A nanobody against a stress-response A/B barrel protein, swap by swap

The starting design is a nanobody that sits against a mostly helical patch of its target, a stress-response A/B barrel domain-containing protein from Mortierellaceae, with its CDR3 loop reaching the neighboring strands.

Target: MAFIHIILLKFKESVTEQDAQEILRNLANIKNTLPGVIESVQLGVNFNHRSKGFTHGFTMVFKDRSALDTYIKAPEHVNVAKQYVHPNMEDILAFDYETADFSAPTL

Starting nanobody: DVQLVESGGGLVQAGGSLRLSCAASGFTFGDHMVYWGRQAPGKGREWVSGIGPGGSGTAYASSVKGRFTISRDNAKNTLYLQMNNLKPEDTALYYCAKDKGDYDFLDYWGQGTQVTVSS

Structure prediction before any mutation:
Amino acid sequence: MAFIHIILLKFKESVTEQDAQEILRNLANIKNTLPGVIESVQLGVNFNHRSKGFTHGFTMVFKDRSALDTYIKAPEHVNVAKQYVHPNMEDILAFDYETADFSAPTL
Amino acid sequence: DVQLVESGGGLVQAGGSLRLSCAASGFTFGDHMVYWGRQAPGKGREWVSGIGPGGSGTAYASSVKGRFTISRDNAKNTLYLQMNNLKPEDTALYYCAKDKGDYDFLDYWGQGTQVTVSS
């Protein structure tokens, strides 16, 4: 069982792609500054027109709810959010779920 | 009601020091990340430094790193910013802020205290 944290980003018009790449690099670096909490992180640029205007995003995987809760509260995450993310966003979409086995039979 | 009240600003010569304070009330101060921001005349707000609930997890803007020190006293519900080797570029309205939570863009912040650094 894993906890999946998906964030989609819609930047303000003033934000260049160079700025957006710097923001993503700082988000990616949280895995290094907060070791042992984030199982994996993958970040990228959208190429699908059905995006509702969200242009970038990332997925983080956590082993359990405790790891996700640790990340949410961690200064390593919050400082990056306040410095790089919040001032530059037009909108954010957050989508969090726990993985489940939908192939398993009901007992 | 959340309240954040900054103090300790003033006029100082370049190379001088100031210590800012932020008195917090209306929430459990020790449970929250808090941070300092500033706004120079004619410019947007700039994040300066943040600190975790337990006093660890500090980070600084590159423009102030090595000169400014953030700290907190949870027993007094107070956030501090020690500012050393001040430069004219540090002239700004300094405000403290509380992270509201998770993905919320709407933070709480105080009215600010003016710091003016003369050359």

Target K82 is the center of the patch. The nanobody's Y35 and W47 lie against it, while D99 and D107 form salt bridges with it. Target N79 takes a hydrogen bond from the backbone of nanobody G57 and touches M33, W47 and A59. In CDR3, Y103 hydrogen-bonds to target H5, and F105 rests on target H86, M89 and I92.

Every structure here is computed, and each swap's effect is inferred from the modelled interface rather than measured. Each design is built on the best so far, called the reference, and compared with it. All swaps are in the nanobody, and numbering runs sequentially along each chain instead of following an antibody scheme.

Q: What happens with D99S and L106G, both in CDR3?

A: The pair is predicted to be beneficial and becomes the reference. D99 gives up its salt bridge to target K82 and its contact with V78. S99 only grazes K82, as does G106, which replaces a leucine with no consistent partner. Elsewhere, nanobody D102 gains a salt bridge to target K73, and Y103 leaves target H5 and I7. The loop may settle better overall, though neither swap can be credited alone.

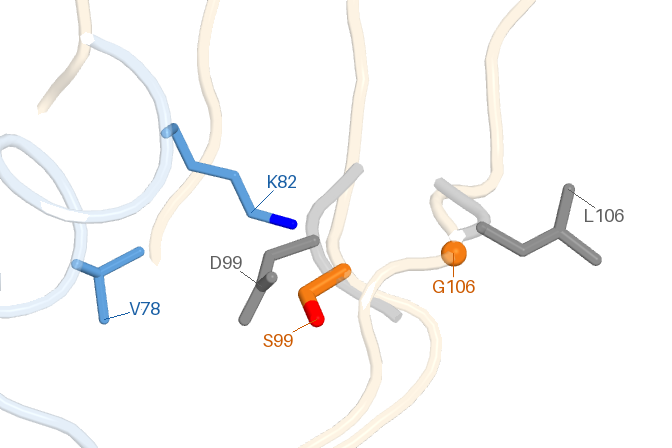
D99S and L106G beside target V78 and K82, with old side chains in gray, new ones in orange and target residues in blue. Dashes in these pictures mark polar contacts in a single prediction; the text counts only contacts that most of the models share.

Q: How does G57N in CDR2 fare?

A: It is predicted to be strongly deleterious, so the reference stays. The glycine's backbone hydrogen-bonds to target N79, but with asparagine the nanobody cannot be placed reliably. That close approach may depend on glycine's small size or backbone freedom.

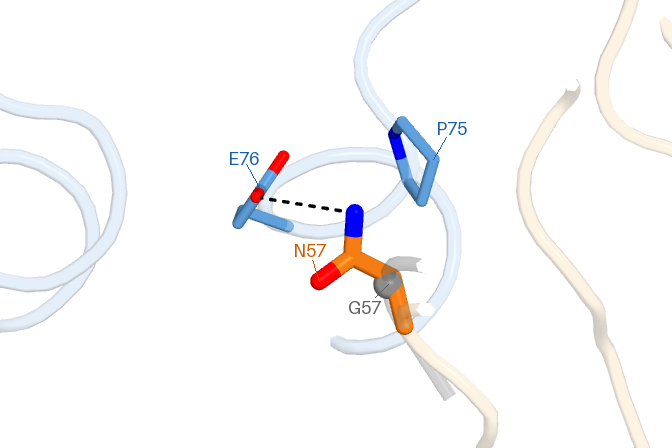
G57N with target P75 and E76.

Q: What about G52F in CDR2 with Y103G in CDR3?

A: This design is predicted to bind far worse and yields no trustworthy pose. In the reference, G52 just brushes target P75, while Y103 lies against target I72 and hydrogen-bonds to D96. Adding a ring in CDR2, removing one in CDR3, or both could be responsible.

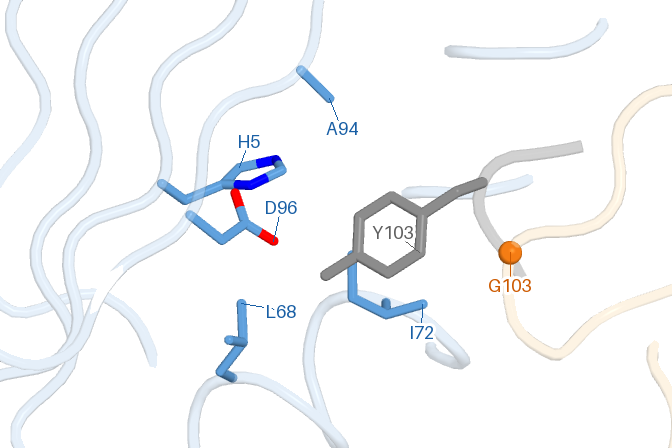
Y103G laid onto the earlier design's pose, with target residues including I72 and D96.

Q: What if M33V in CDR1 accompanies G57N?

A: The combination is predicted to destabilize the complex severely. M33 covers target P75, V78 and N79 in the reference, but the new placement is too uncertain to read. Since G57N alone is similarly damaging, this says little about valine.

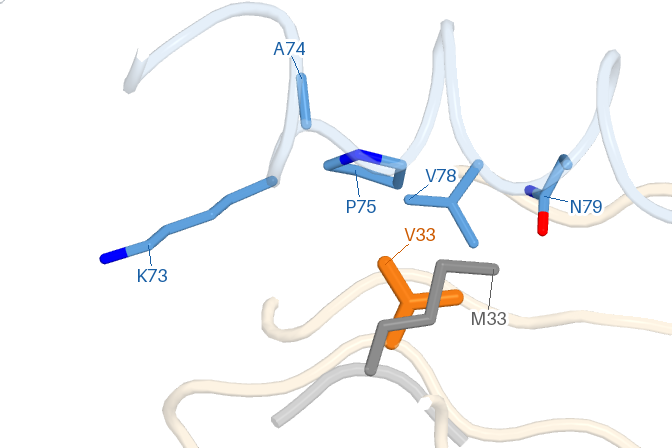
M33V among target K73, A74, P75, V78 and N79.

Q: What comes of Y35F in CDR1 with S99P in CDR3?

A: Together they are predicted to strengthen binding, and both are carried forward. F35 keeps the ring against target K82 without the hydroxyl, and P99 presses on the lysine that serine hardly reached. Nanobody M33 loses touch with target N79. Lysine's long hydrocarbon stem may suit these less polar neighbors, and proline may steady the loop, but the two contributions cannot be separated.

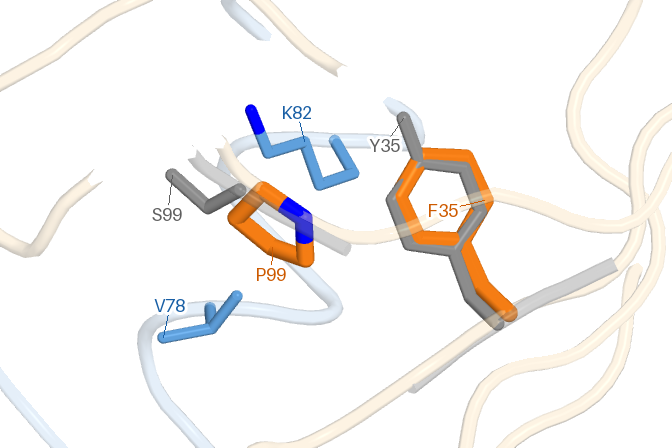
Y35F and S99P with target V78 and K82.

Q: What does F105W do in CDR3?

A: It is predicted to be neutral, and the reference keeps F105. Tryptophan retains the contacts with target H86 and I92 and spreads onto M89, E90 and D91, while nanobody Y103 regains a hydrogen bond to target D96. The broader footprint brings no clear benefit, for reasons the contacts do not reveal.

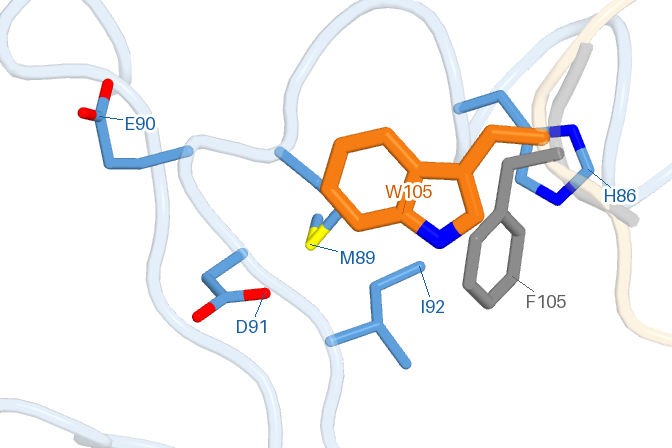
F105W with target H86, M89, E90, D91 and I92.

Q: And F35W in CDR1?

A: This swap is predicted to be harmful and is dropped. Both rings lie against target K82, so the contacts leave the loss unexplained. The larger indole may fit less comfortably beside the lysine.

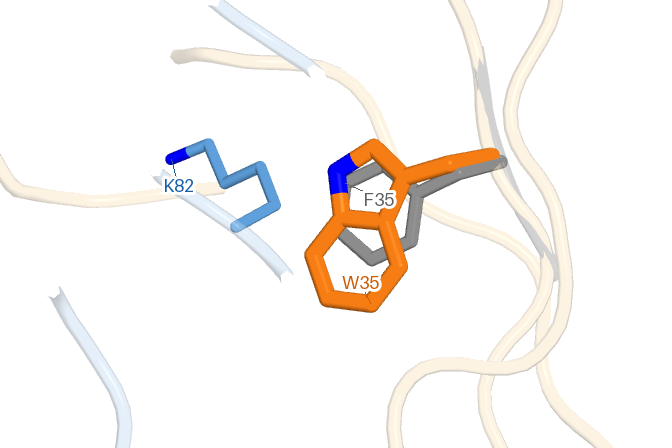
F35W next to target K82.

Q: How does M33A in CDR1 turn out?

A: It is predicted to weaken binding, so methionine stays. Alanine still touches target V78, as methionine does, but a lone methyl group probably offers less packing surface and nothing in its place.

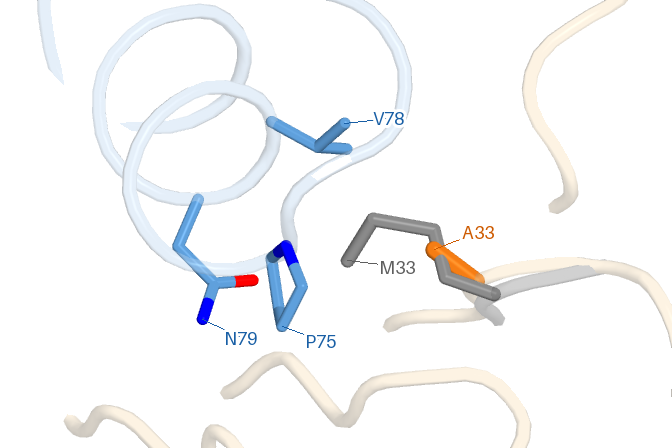
M33A with target P75, V78 and N79.

Q: What follows from G52I and A59H, both in CDR2?

A: The pair is predicted to be very harmful, leaving no dependable arrangement of the complex. In the reference, G52 skims target P75 and A59 rests on target N79. Larger side chains may hold CDR2 away from this helix, though either swap could be the main cause.

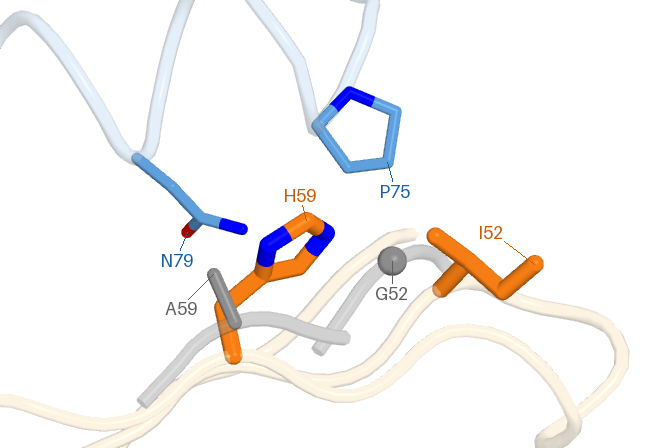
G52I and A59H with target P75 and N79.

Q: What is the effect of F105Y in CDR3?

A: It is predicted to be harmless but no improvement, so F105 remains. Tyrosine holds the same contacts with target H86 and I92, and a backbone hydrogen bond to target K82 appears. Phenylalanine, tryptophan and tyrosine fare alike, suggesting that their shared aromatic packing matters more than the extras.

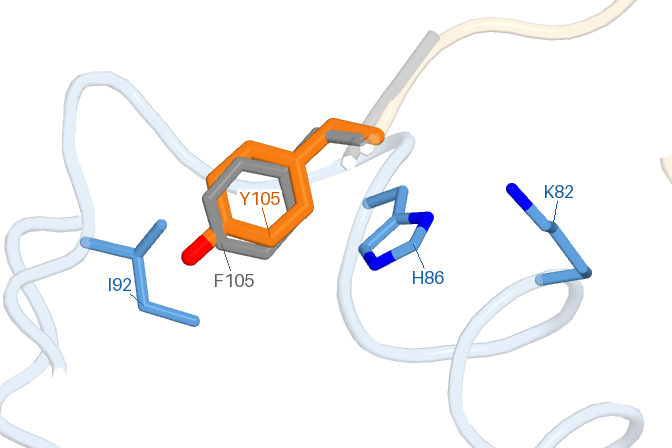
F105Y with target K82, H86 and I92.

Q: What about M33N in CDR1?

A: This design is predicted to bind better and takes over as the reference. Asparagine keeps methionine's contact with target V78, adds P75 and hydrogen-bonds to the backbone of target K73. A short amide is well suited to pairing with exposed backbone, which could explain why it improves on methionine where alanine does not.

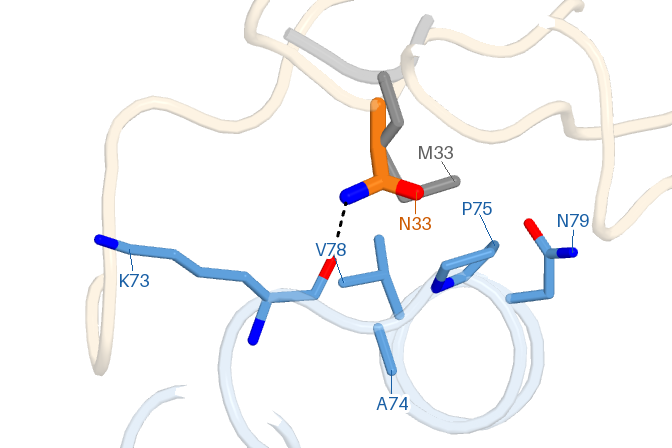
M33N among target K73, A74, P75, V78 and N79.

Q: How do G52V and A59L fare in CDR2?

A: They are predicted to weaken binding sharply, and no credible pose emerges. Branched hydrophobic side chains replace the small residues facing target P75 and N79. The resemblance to G52I with A59H suggests crowding, without showing which position is less tolerant.

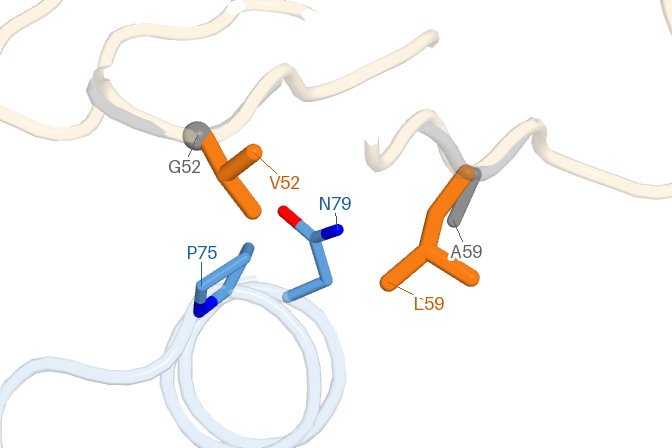
G52V and A59L laid onto the earlier design's pose, with target P75 and N79.

Q: What happens with Y103S and G106Q in CDR3?

A: The pair is predicted to be neutral and is not kept. S103 still touches target I72 but lacks tyrosine's hydrogen bond to D96. Q106, like glycine, scarcely meets target K82, while nanobody D104 gains a backbone hydrogen bond to that lysine. Either the D96 bond matters little or the other changes make up for it.

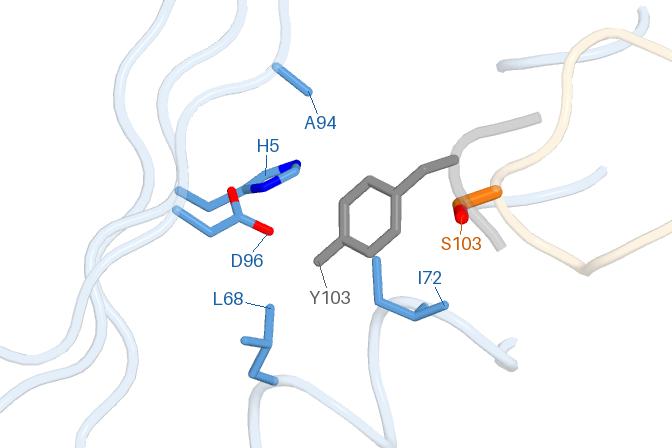
Y103S with target H5, L68, I72, A94 and D96.

Q: What do N33F in CDR1 and Y103N in CDR3 do together?

A: They are predicted to destabilize the complex, and the reference stands. F33 touches target P75, V78 and N79, but its ring cannot make the hydrogen bond to K73. N103 stays on target I72 without bonding to D96, and nanobody D102 slips off I72. Since the previous design tolerates losing the D96 bond, position 33 is the likelier cause, though it is not isolated here.

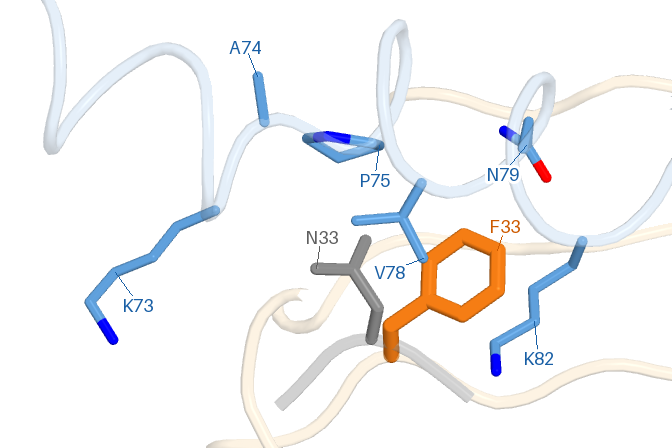
N33F with target residues including K73, P75, V78 and N79.

Q: And N33P with Y103W, at the same positions?

A: This pair is predicted to be strongly deleterious. P33 touches target K73 and V78 but has no hydrogen bond donor for the backbone. W103 leaves target I72 and merely rests against D96, while nanobody D107 loses its packing against target K82. With changes in both loops, the damage cannot be assigned to either swap.

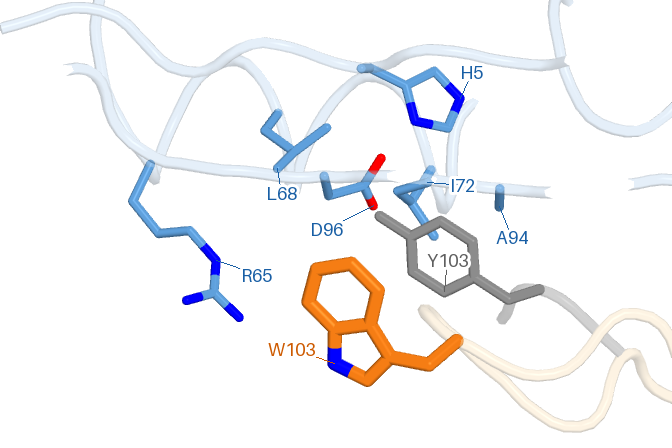
Y103W with target residues including L68, I72 and D96.

Q: What is the result of I51N and S56Y in CDR2?

A: The design is predicted to bind worse and is set aside. Both positions stay at the fringe: 51 grazes target N79 and now P75 too, and 56 grazes P75. Nanobody G50 gains a backbone hydrogen bond to target N79, but N33 loses target P75 and A59 loses N79. The swaps may act indirectly by shifting how the loops sit.

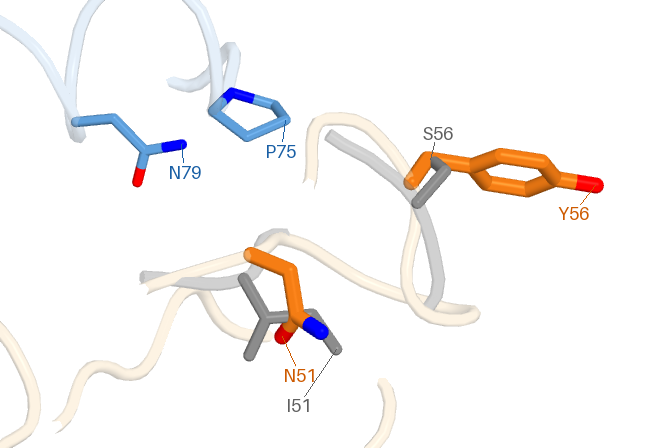
I51N and S56Y with target P75 and N79.

The best design overall is the reference established by M33N, which also carries Y35F, L106G and proline in place of the original D99. It is predicted to bind far better than the start, and its interface is modelled with confidence.

Final nanobody: DVQLVESGGGLVQAGGSLRLSCAASGFTFGDHNVFWGRQAPGKGREWVSGIGPGGSGTAYASSVKGRFTISRDNAKNTLYLQMNNLKPEDTALYYCAKPKGDYDFGDYWGQGTQVTVSS

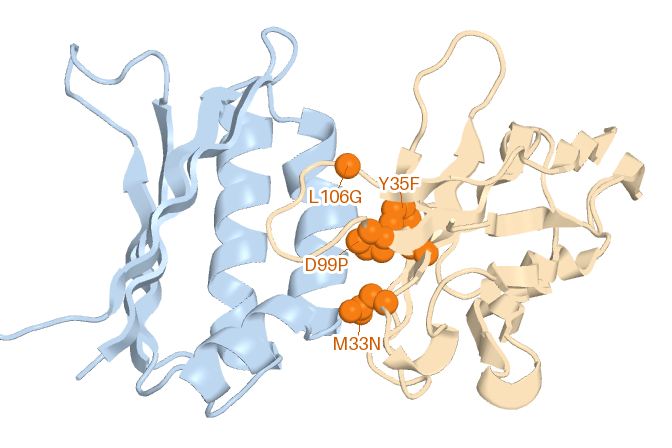
The whole final complex, with the target in pale blue, the nanobody in pale orange and side chains that differ from the start as orange spheres.

The predictions favor a binder that surrounds target K82 with rings, here F35, W47 and P99, and meets its charge with D107. At binder position 33 they favor asparagine, which can hydrogen-bond to the backbone of target K73 while touching P75 and V78. Position 105 does equally well with any of the aromatics tried against target H86 and I92. D102 and Y103 cover target I72, although serine serves at 103 when paired with Q106.

The predictions disfavor tryptophan at 35, alanine at 33 and the paired swaps that remove N33. Above all, they favor keeping CDR2 small where it faces target P75 and N79, with glycine at 52 and 57 and alanine at 59, since every design that adds bulk at those positions is predicted to bind far worse.